Engineer: What are we starting from, and how does it sit?

Analyst: The target is a thioredoxin family protein from Absicoccus, possibly one domain of it.

Engineer: I have the target as: MKPVHTNEDYVKAMLQDSISVFLFTGFGCSDCVGMDTIIAHIQPKFANVSFYKVERDELSDLCRDLGVMSVPSFIAYRDGHEISRYVTPFRKTEQEVMDYVAMTVEKEYGNAKI

And the starting nanobody as: EVQLVESGGGLVQAGGSLRLSCAASGSLSNIWAIGWYRQAPGKQRVVVASIYSFGYLAYSNSVKGRFTISRDNAKNTVYLQMNSLKPEDTAVYYCWLRKRGPEQYWGQGTQVTVSS

Predicted starting complex, target first:
Amino acid sequence: MKPVHTNEDYVKAMLQDSISVFLFTGFGCSDCVGMDTIIAHIQPKFANVSFYKVERDELSDLCRDLGVMSVPSFIAYRDGHEISRYVTPFRKTEQEVMDYVAMTVEKEYGNAKI
Amino acid sequence: EVQLVESGGGLVQAGGSLRLSCAASGSLSNIWAIGWYRQAPGKQRVVVASIYSFGYLAYSNSVKGRFTISRDNAKNTVYLQMNSLKPEDTAVYYCWLRKRGPEQYWGQGTQVTVSS
Repeated sequence: MKPVHTNEDYVKAMLQDSISVFLFTGFGCSDCVGMDTIIAHIQPKFANVSFYKVERDELSDLCRDLGVMSVPSFIAYRDGHEISRYVTPFRKTEQEVMDYVAMTVEKEYGNAKI
Repeated sequence: EVQLVESGGGLVQAGGSLRLSCAASGSLSNIWAIGWYRQAPGKQRVVVASIYSFGYLAYSNSVKGRFTISRDNAKNTVYLQMNSLKPEDTAVYYCWLRKRGPEQYWGQGTQVTVSS
């Protein structure tokens, strides 16, 4: 996963011509434990998807502006438009994250371009 | 809801200029980003230029130095000044607006045709 430290880093990543998935985490987030391992397991299965990590406490104004009120959460983009989001306060399993990323890829590339 | 209406498209010779306008109306609070996308025949819609609420302006590499995005908040209007136009700039140009949170909106598009 690639860290995001500034609003400009976030915007540059979301404007790529491939899918960018952002994981939002926070300090002291017990439900965020193991998310790095989950992403490491699923990332090789999605070769054309880039994964980024945003620390909520480092970029709190950005998270508020994006409507990310809870962690761990996800938002996905391509070419600056939001494809999907998975914003909930609950711990997420590897299968749930896998299903979210797969749905995102299908939504953007599957039949959305007819 | 938000309505976006583009204008200013048309036919222009290569090397010429056009200025696109996008008038926004409706519920315009909490705008996070506004900008322009384009779709050439048989191609995917791609970003051209965008303005973010924290003041950042972004341009695709293909238009840097030729296109300028700007806005007039009093008129709720965003502009795209297109200079040094090339035939490869021929596309339908769409206005795009994103609120904070998940909401995003698209205009119906305006055709730009650049002849050699």

Analyst: Numbering is sequential along each chain, not by an antibody scheme. Every structure and effect on binding here is a computer prediction, not a measurement.

The binder's W32, Y52, F54 and Y56 lie against the target's helices, while framework Y37 and V47 meet the target's D79 loop. In CDR3, R98 and R100 form salt bridges with target E82 and D65, respectively.

Engineer: Binder W32, in CDR1, rests against target M14, D65 and L66. True or false: W32L would boost affinity.

Analyst: False; predicted affinity falls sharply. No reliable pose emerges, perhaps because leucine fills less space than tryptophan.

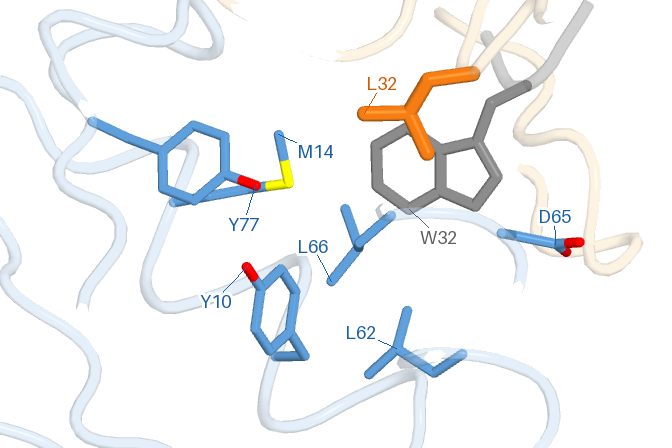
W32L near target M14, D65 and L66, with the old side chain gray, the new one orange and target residues blue. These views use one predicted model apiece and draw its polar contacts as dashes; the description keeps to bonds found in a majority of the models.

Engineer: Binder R98 pairs with target E82 and lies near target R85. Is R98Q likely to hurt?

Analyst: No, it is predicted to help greatly, and this design becomes the current lead. Q98 hydrogen-bonds to target E82, and binder V47 gains a backbone hydrogen bond to target D79. Neutral glutamine probably keeps a polar link while escaping repulsion from R85.

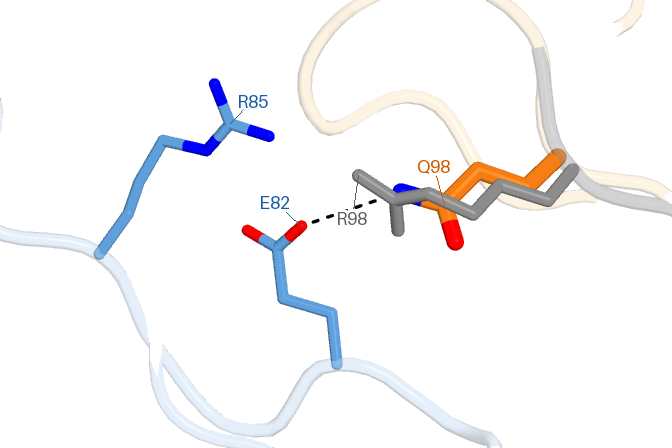
R98Q beside target E82 and R85.

Engineer: Binder F54, in CDR2, touches target N7, E8 and V11. Which way does F54W shift affinity?

Analyst: Steeply downward, in the prediction. W54 adds a hydrogen bond to target E8, but binder Y52 leaves target M14 and binder Q98 loses its bond to target E82. The larger ring may displace its neighbours in this setting.

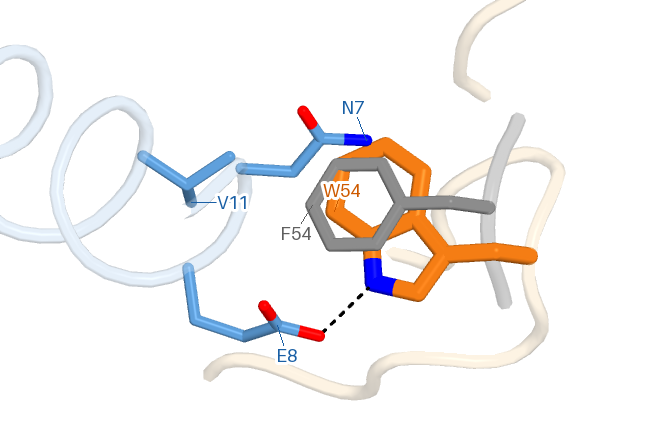
F54W with target N7, E8 and V11.

Engineer: Binder W32 now touches target L62, D65 and L66, while binder Q98 and P102 meet target E82 and R85, respectively. What's W32Y+Q98K+P102I likely to do to binding?

Analyst: It is expected to diminish it greatly. The pose is uncertain, and no single replacement can be blamed.

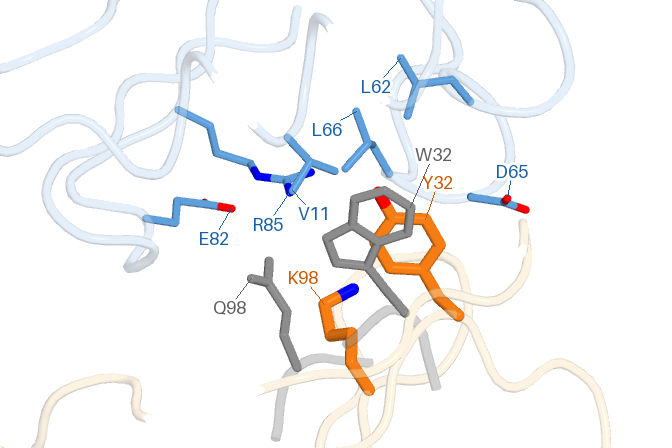
W32Y and Q98K near target L62, D65, L66, E82 and R85.

Engineer: True or false: W32Y alone, at that same helical patch, would boost affinity.

Analyst: False; computed affinity drops far below the current lead's, with no dependable pose. As with leucine, a smaller side chain may leave the patch underfilled.

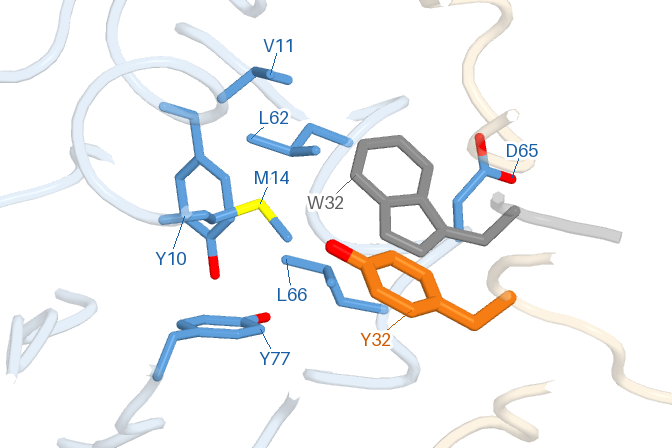
W32Y with target M14, L62, D65, L66 and Y77.

Engineer: Binder Y56, in CDR2, shares target E8 and V11 with binder F54, while binder W32 covers the target's L62 patch. Is W32Y+F54W+Y56Q likely to hurt?

Analyst: No, predicted binding improves, and all three join R98Q in the current lead. W54 reaches target L62, D65 and L66, Y32 hydrogen-bonds to target E82, and Q56 stays against target E8 and V11. Binder W96 gains target G80 and H81, although binder R100 loses its salt bridge.

W32Y and F54W each fare badly alone, so the replacements appear to cooperate, with W54 taking over the patch W32 vacates. The share owed to Y56Q isn't isolated here.

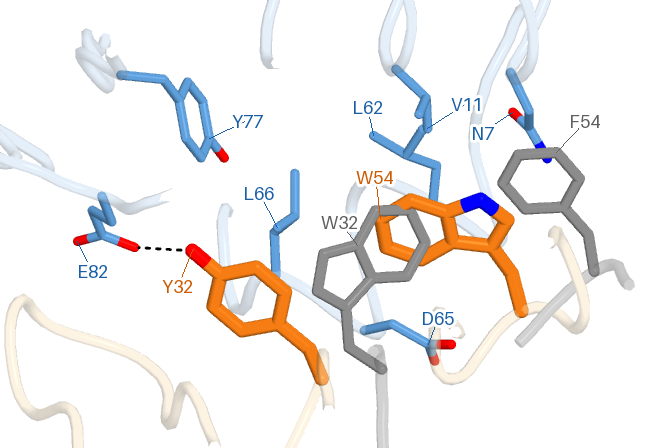
F54W and W32Y among target V11, L62, D65, L66 and E82.

Engineer: Binder Y32 meets target L66 and E82. In CDR3, W96 lies on target G80 and H81, and Q104 grazes that histidine. Which way does Y32R+W96L+Q104H shift affinity?

Analyst: Downward; modelled affinity drops sharply, and the binder has no clear placement. Lost aromatic packing could be responsible, but the effects can't be separated.

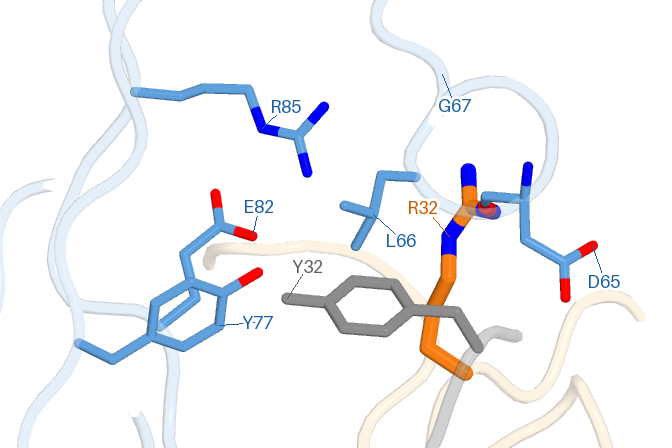
Y32R near target L66, Y77, E82 and R85.

Engineer: Binder W54 spans target N7, V11, L62, D65 and L66. What's W54I likely to do?

Analyst: Greatly diminish predicted binding. No trustworthy pose remains; isoleucine is probably too small to bridge those helices.

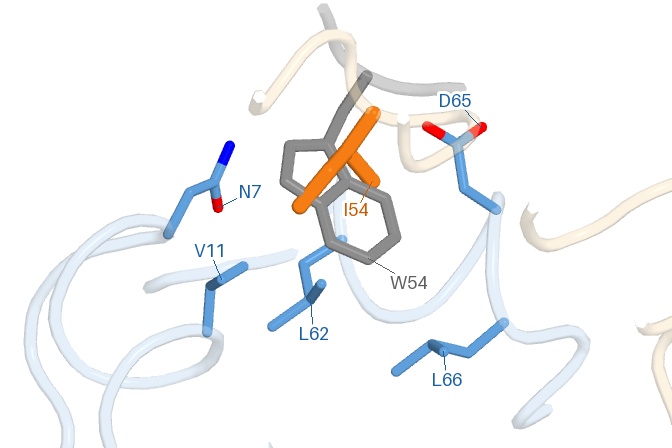
W54I with target N7, V11, L62, D65 and L66.

Engineer: Binder P102, in CDR3, now only brushes target E82, I83 and K107. True or false: P102G would boost affinity.

Analyst: True, predicted affinity rises, and P102G joins the current lead. G102 has no stable contact itself, but binder Y32 gains a hydrogen bond to target Y77 and nestles against target Y77 and E82. Binder Y37, Y52 and S53 give up some contacts. A more flexible loop may let the interface resettle.

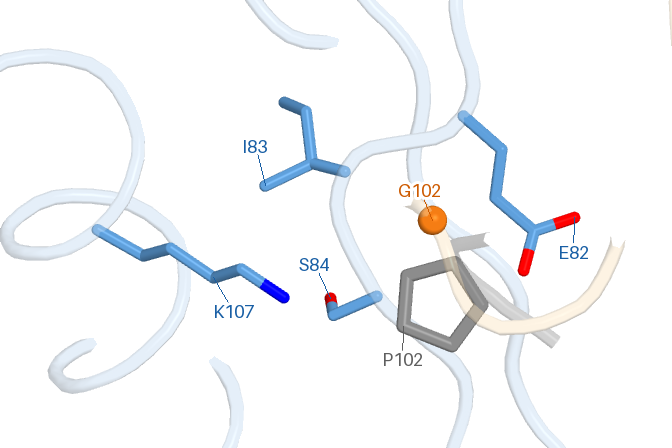
P102G near target E82, I83, S84 and K107.

Engineer: Binder Y59, in CDR2, just skims target L15. Is Y59D likely to hurt?

Analyst: No, predicted binding stays about the same, and the current lead keeps tyrosine. D59 also hardly reaches L15, suggesting a peripheral position.

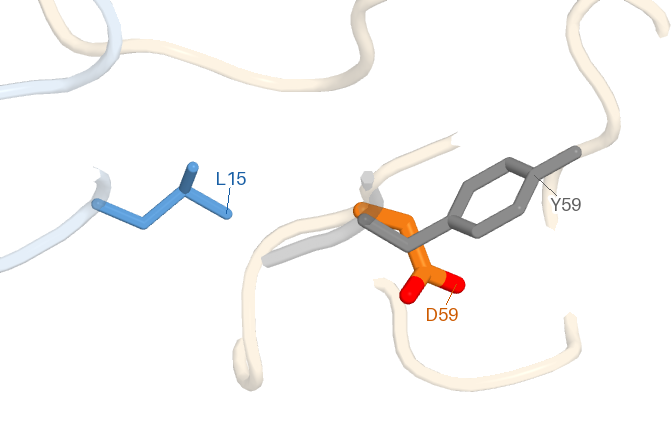
Y59D beside target L15.

Engineer: Binder Q56 touches target N7 and V11 and hydrogen-bonds to N7. Which way does the reversal Q56Y shift affinity?

Analyst: Downward; computed affinity drops. Tyrosine lies against target N7, E8 and V11 but lacks the hydrogen bond, which may be glutamine's advantage.

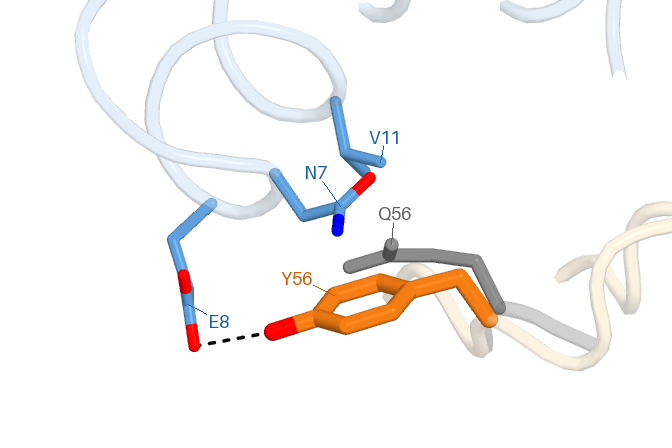
Q56Y with target N7, E8 and V11.

Engineer: Binder Y32 bonds to target Y77 and E82. In CDR2, Y52 touches target M14 and bonds to the backbone of target G80, while Y59 skims target L15. What's Y32D+Y52I+Y59K likely to do?

Analyst: Severely diminish predicted binding, leaving no settled pose. Losing the rings and hydroxyls at 32 and 52 is a plausible cause, though neither change is isolated.

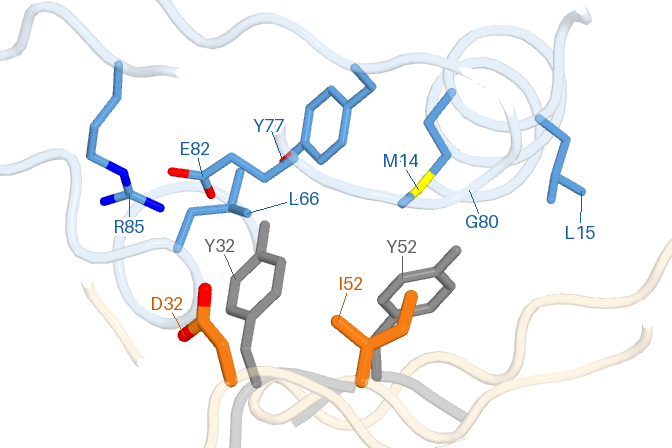
Y32D and Y52I near target M14, Y77, G80 and E82.

Engineer: True or false: Y52F, keeping the ring that meets target M14 but removing the hydroxyl, would boost affinity.

Analyst: False; predicted affinity plunges, and the pose becomes unreliable. Since only the hydroxyl differs, its hydrogen bond to the backbone of target G80 looks important.

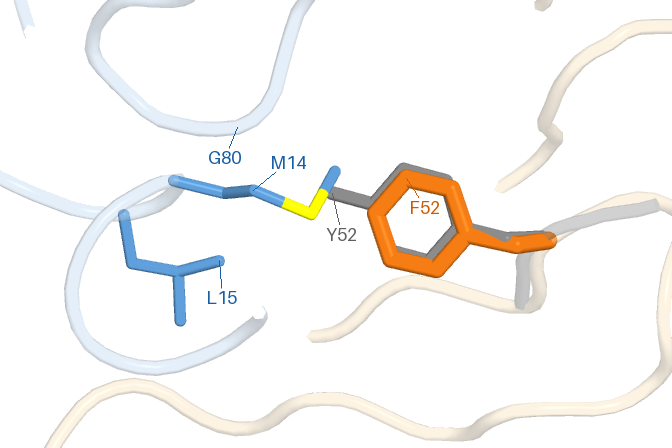
Y52F laid onto the earlier design's pose, with target M14, L15 and G80.

Engineer: Binder Q98 rests on target E82 and bonds to its backbone. Is Q98K likely to hurt?

Analyst: Yes, it is predicted to hurt badly, with no convincing pose. Lysine and arginine both trail glutamine here, suggesting that a positive charge near target R85 costs more than pairing with E82 returns.

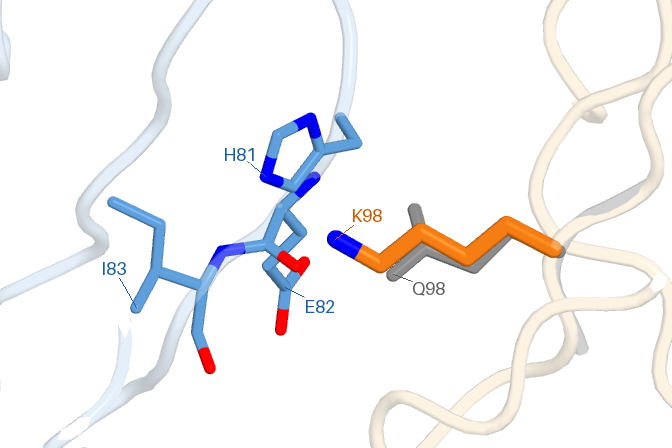
Q98K laid onto the earlier design's pose, with target H81, E82 and I83.

Engineer: Binder Y32 holds target Y77 and E82, binder W54 covers target M14, L62, D65 and L66, and binder Y59 grazes target L15. Which way does Y32W+W54Y+Y59V shift affinity?

Analyst: Far downward, by prediction, and the placement is uncertain. The aromatics at 32 and 54 may not be interchangeable, although Y59V could contribute.

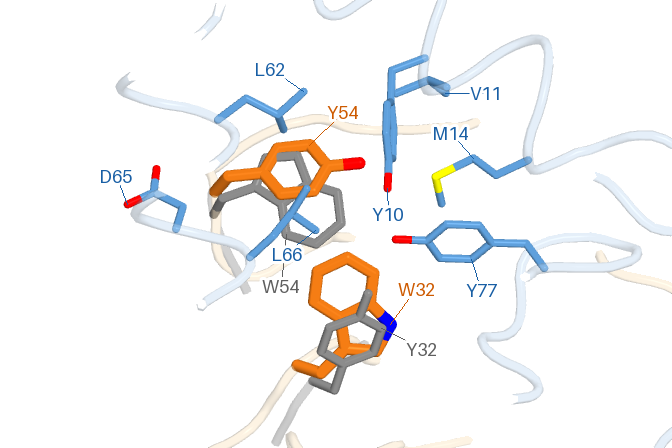
W54Y and Y32W among target M14, L62, D65, L66 and Y77.

Engineer: What's Y32D alone likely to do, replacing the tyrosine against target Y77 and E82?

Analyst: Diminish predicted binding. Binder W54 gains contact with target Y10, but D32 loses the tyrosine's packing and hydrogen bonds and sits near target E82, where like charges probably repel.

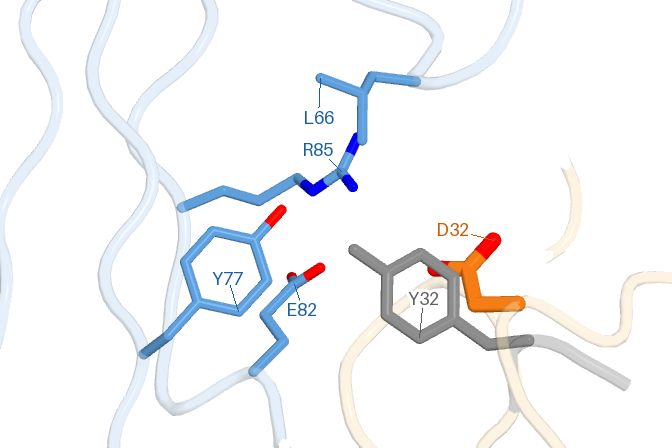
Y32D with target L66, Y77, E82 and R85.

Engineer: Which design is best overall?

Analyst: The one carrying W32Y+F54W+Y56Q+R98Q+P102G, predicted to bind far better than the start, with a confidently modelled interface: EVQLVESGGGLVQAGGSLRLSCAASGSLSNIYAIGWYRQAPGKQRVVVASIYSWGQLAYSNSVKGRFTISRDNAKNTVYLQMNSLKPEDTAVYYCWLQKRGGEQYWGQGTQVTVSS

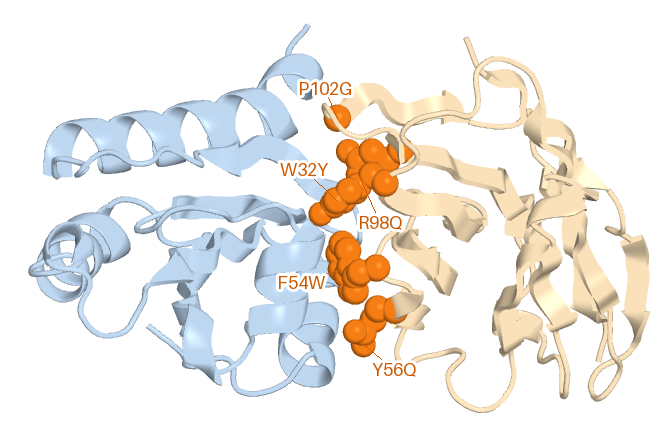
The final complex, with the target pale blue, the binder pale orange and side chains that differ from the start as orange spheres.

Engineer: So what does this target want from a binder?

Analyst: The predictions favor a large aromatic over target M14, L62, D65 and L66, supplied by W54. Alongside it, they favor tyrosines that both pack and hydrogen-bond: Y32 at target Y77 and E82, and Y52 at target M14 and G80. Neutral glutamines at binder 56 and 98 suit target N7 and E82, and glycine suits the loop at binder 102. Binder Y37, V47, A58, W96 and Q104 complete the interface around target L15, D79 and H81, while binder 59 appears tolerant.

They argue against positive charge at binder 98, negative charge at 32, a smaller side chain at 54 and losing the hydroxyl at 52. Positions 32, 54 and 56 are best considered together, because replacements disfavored alone can be favored in combination.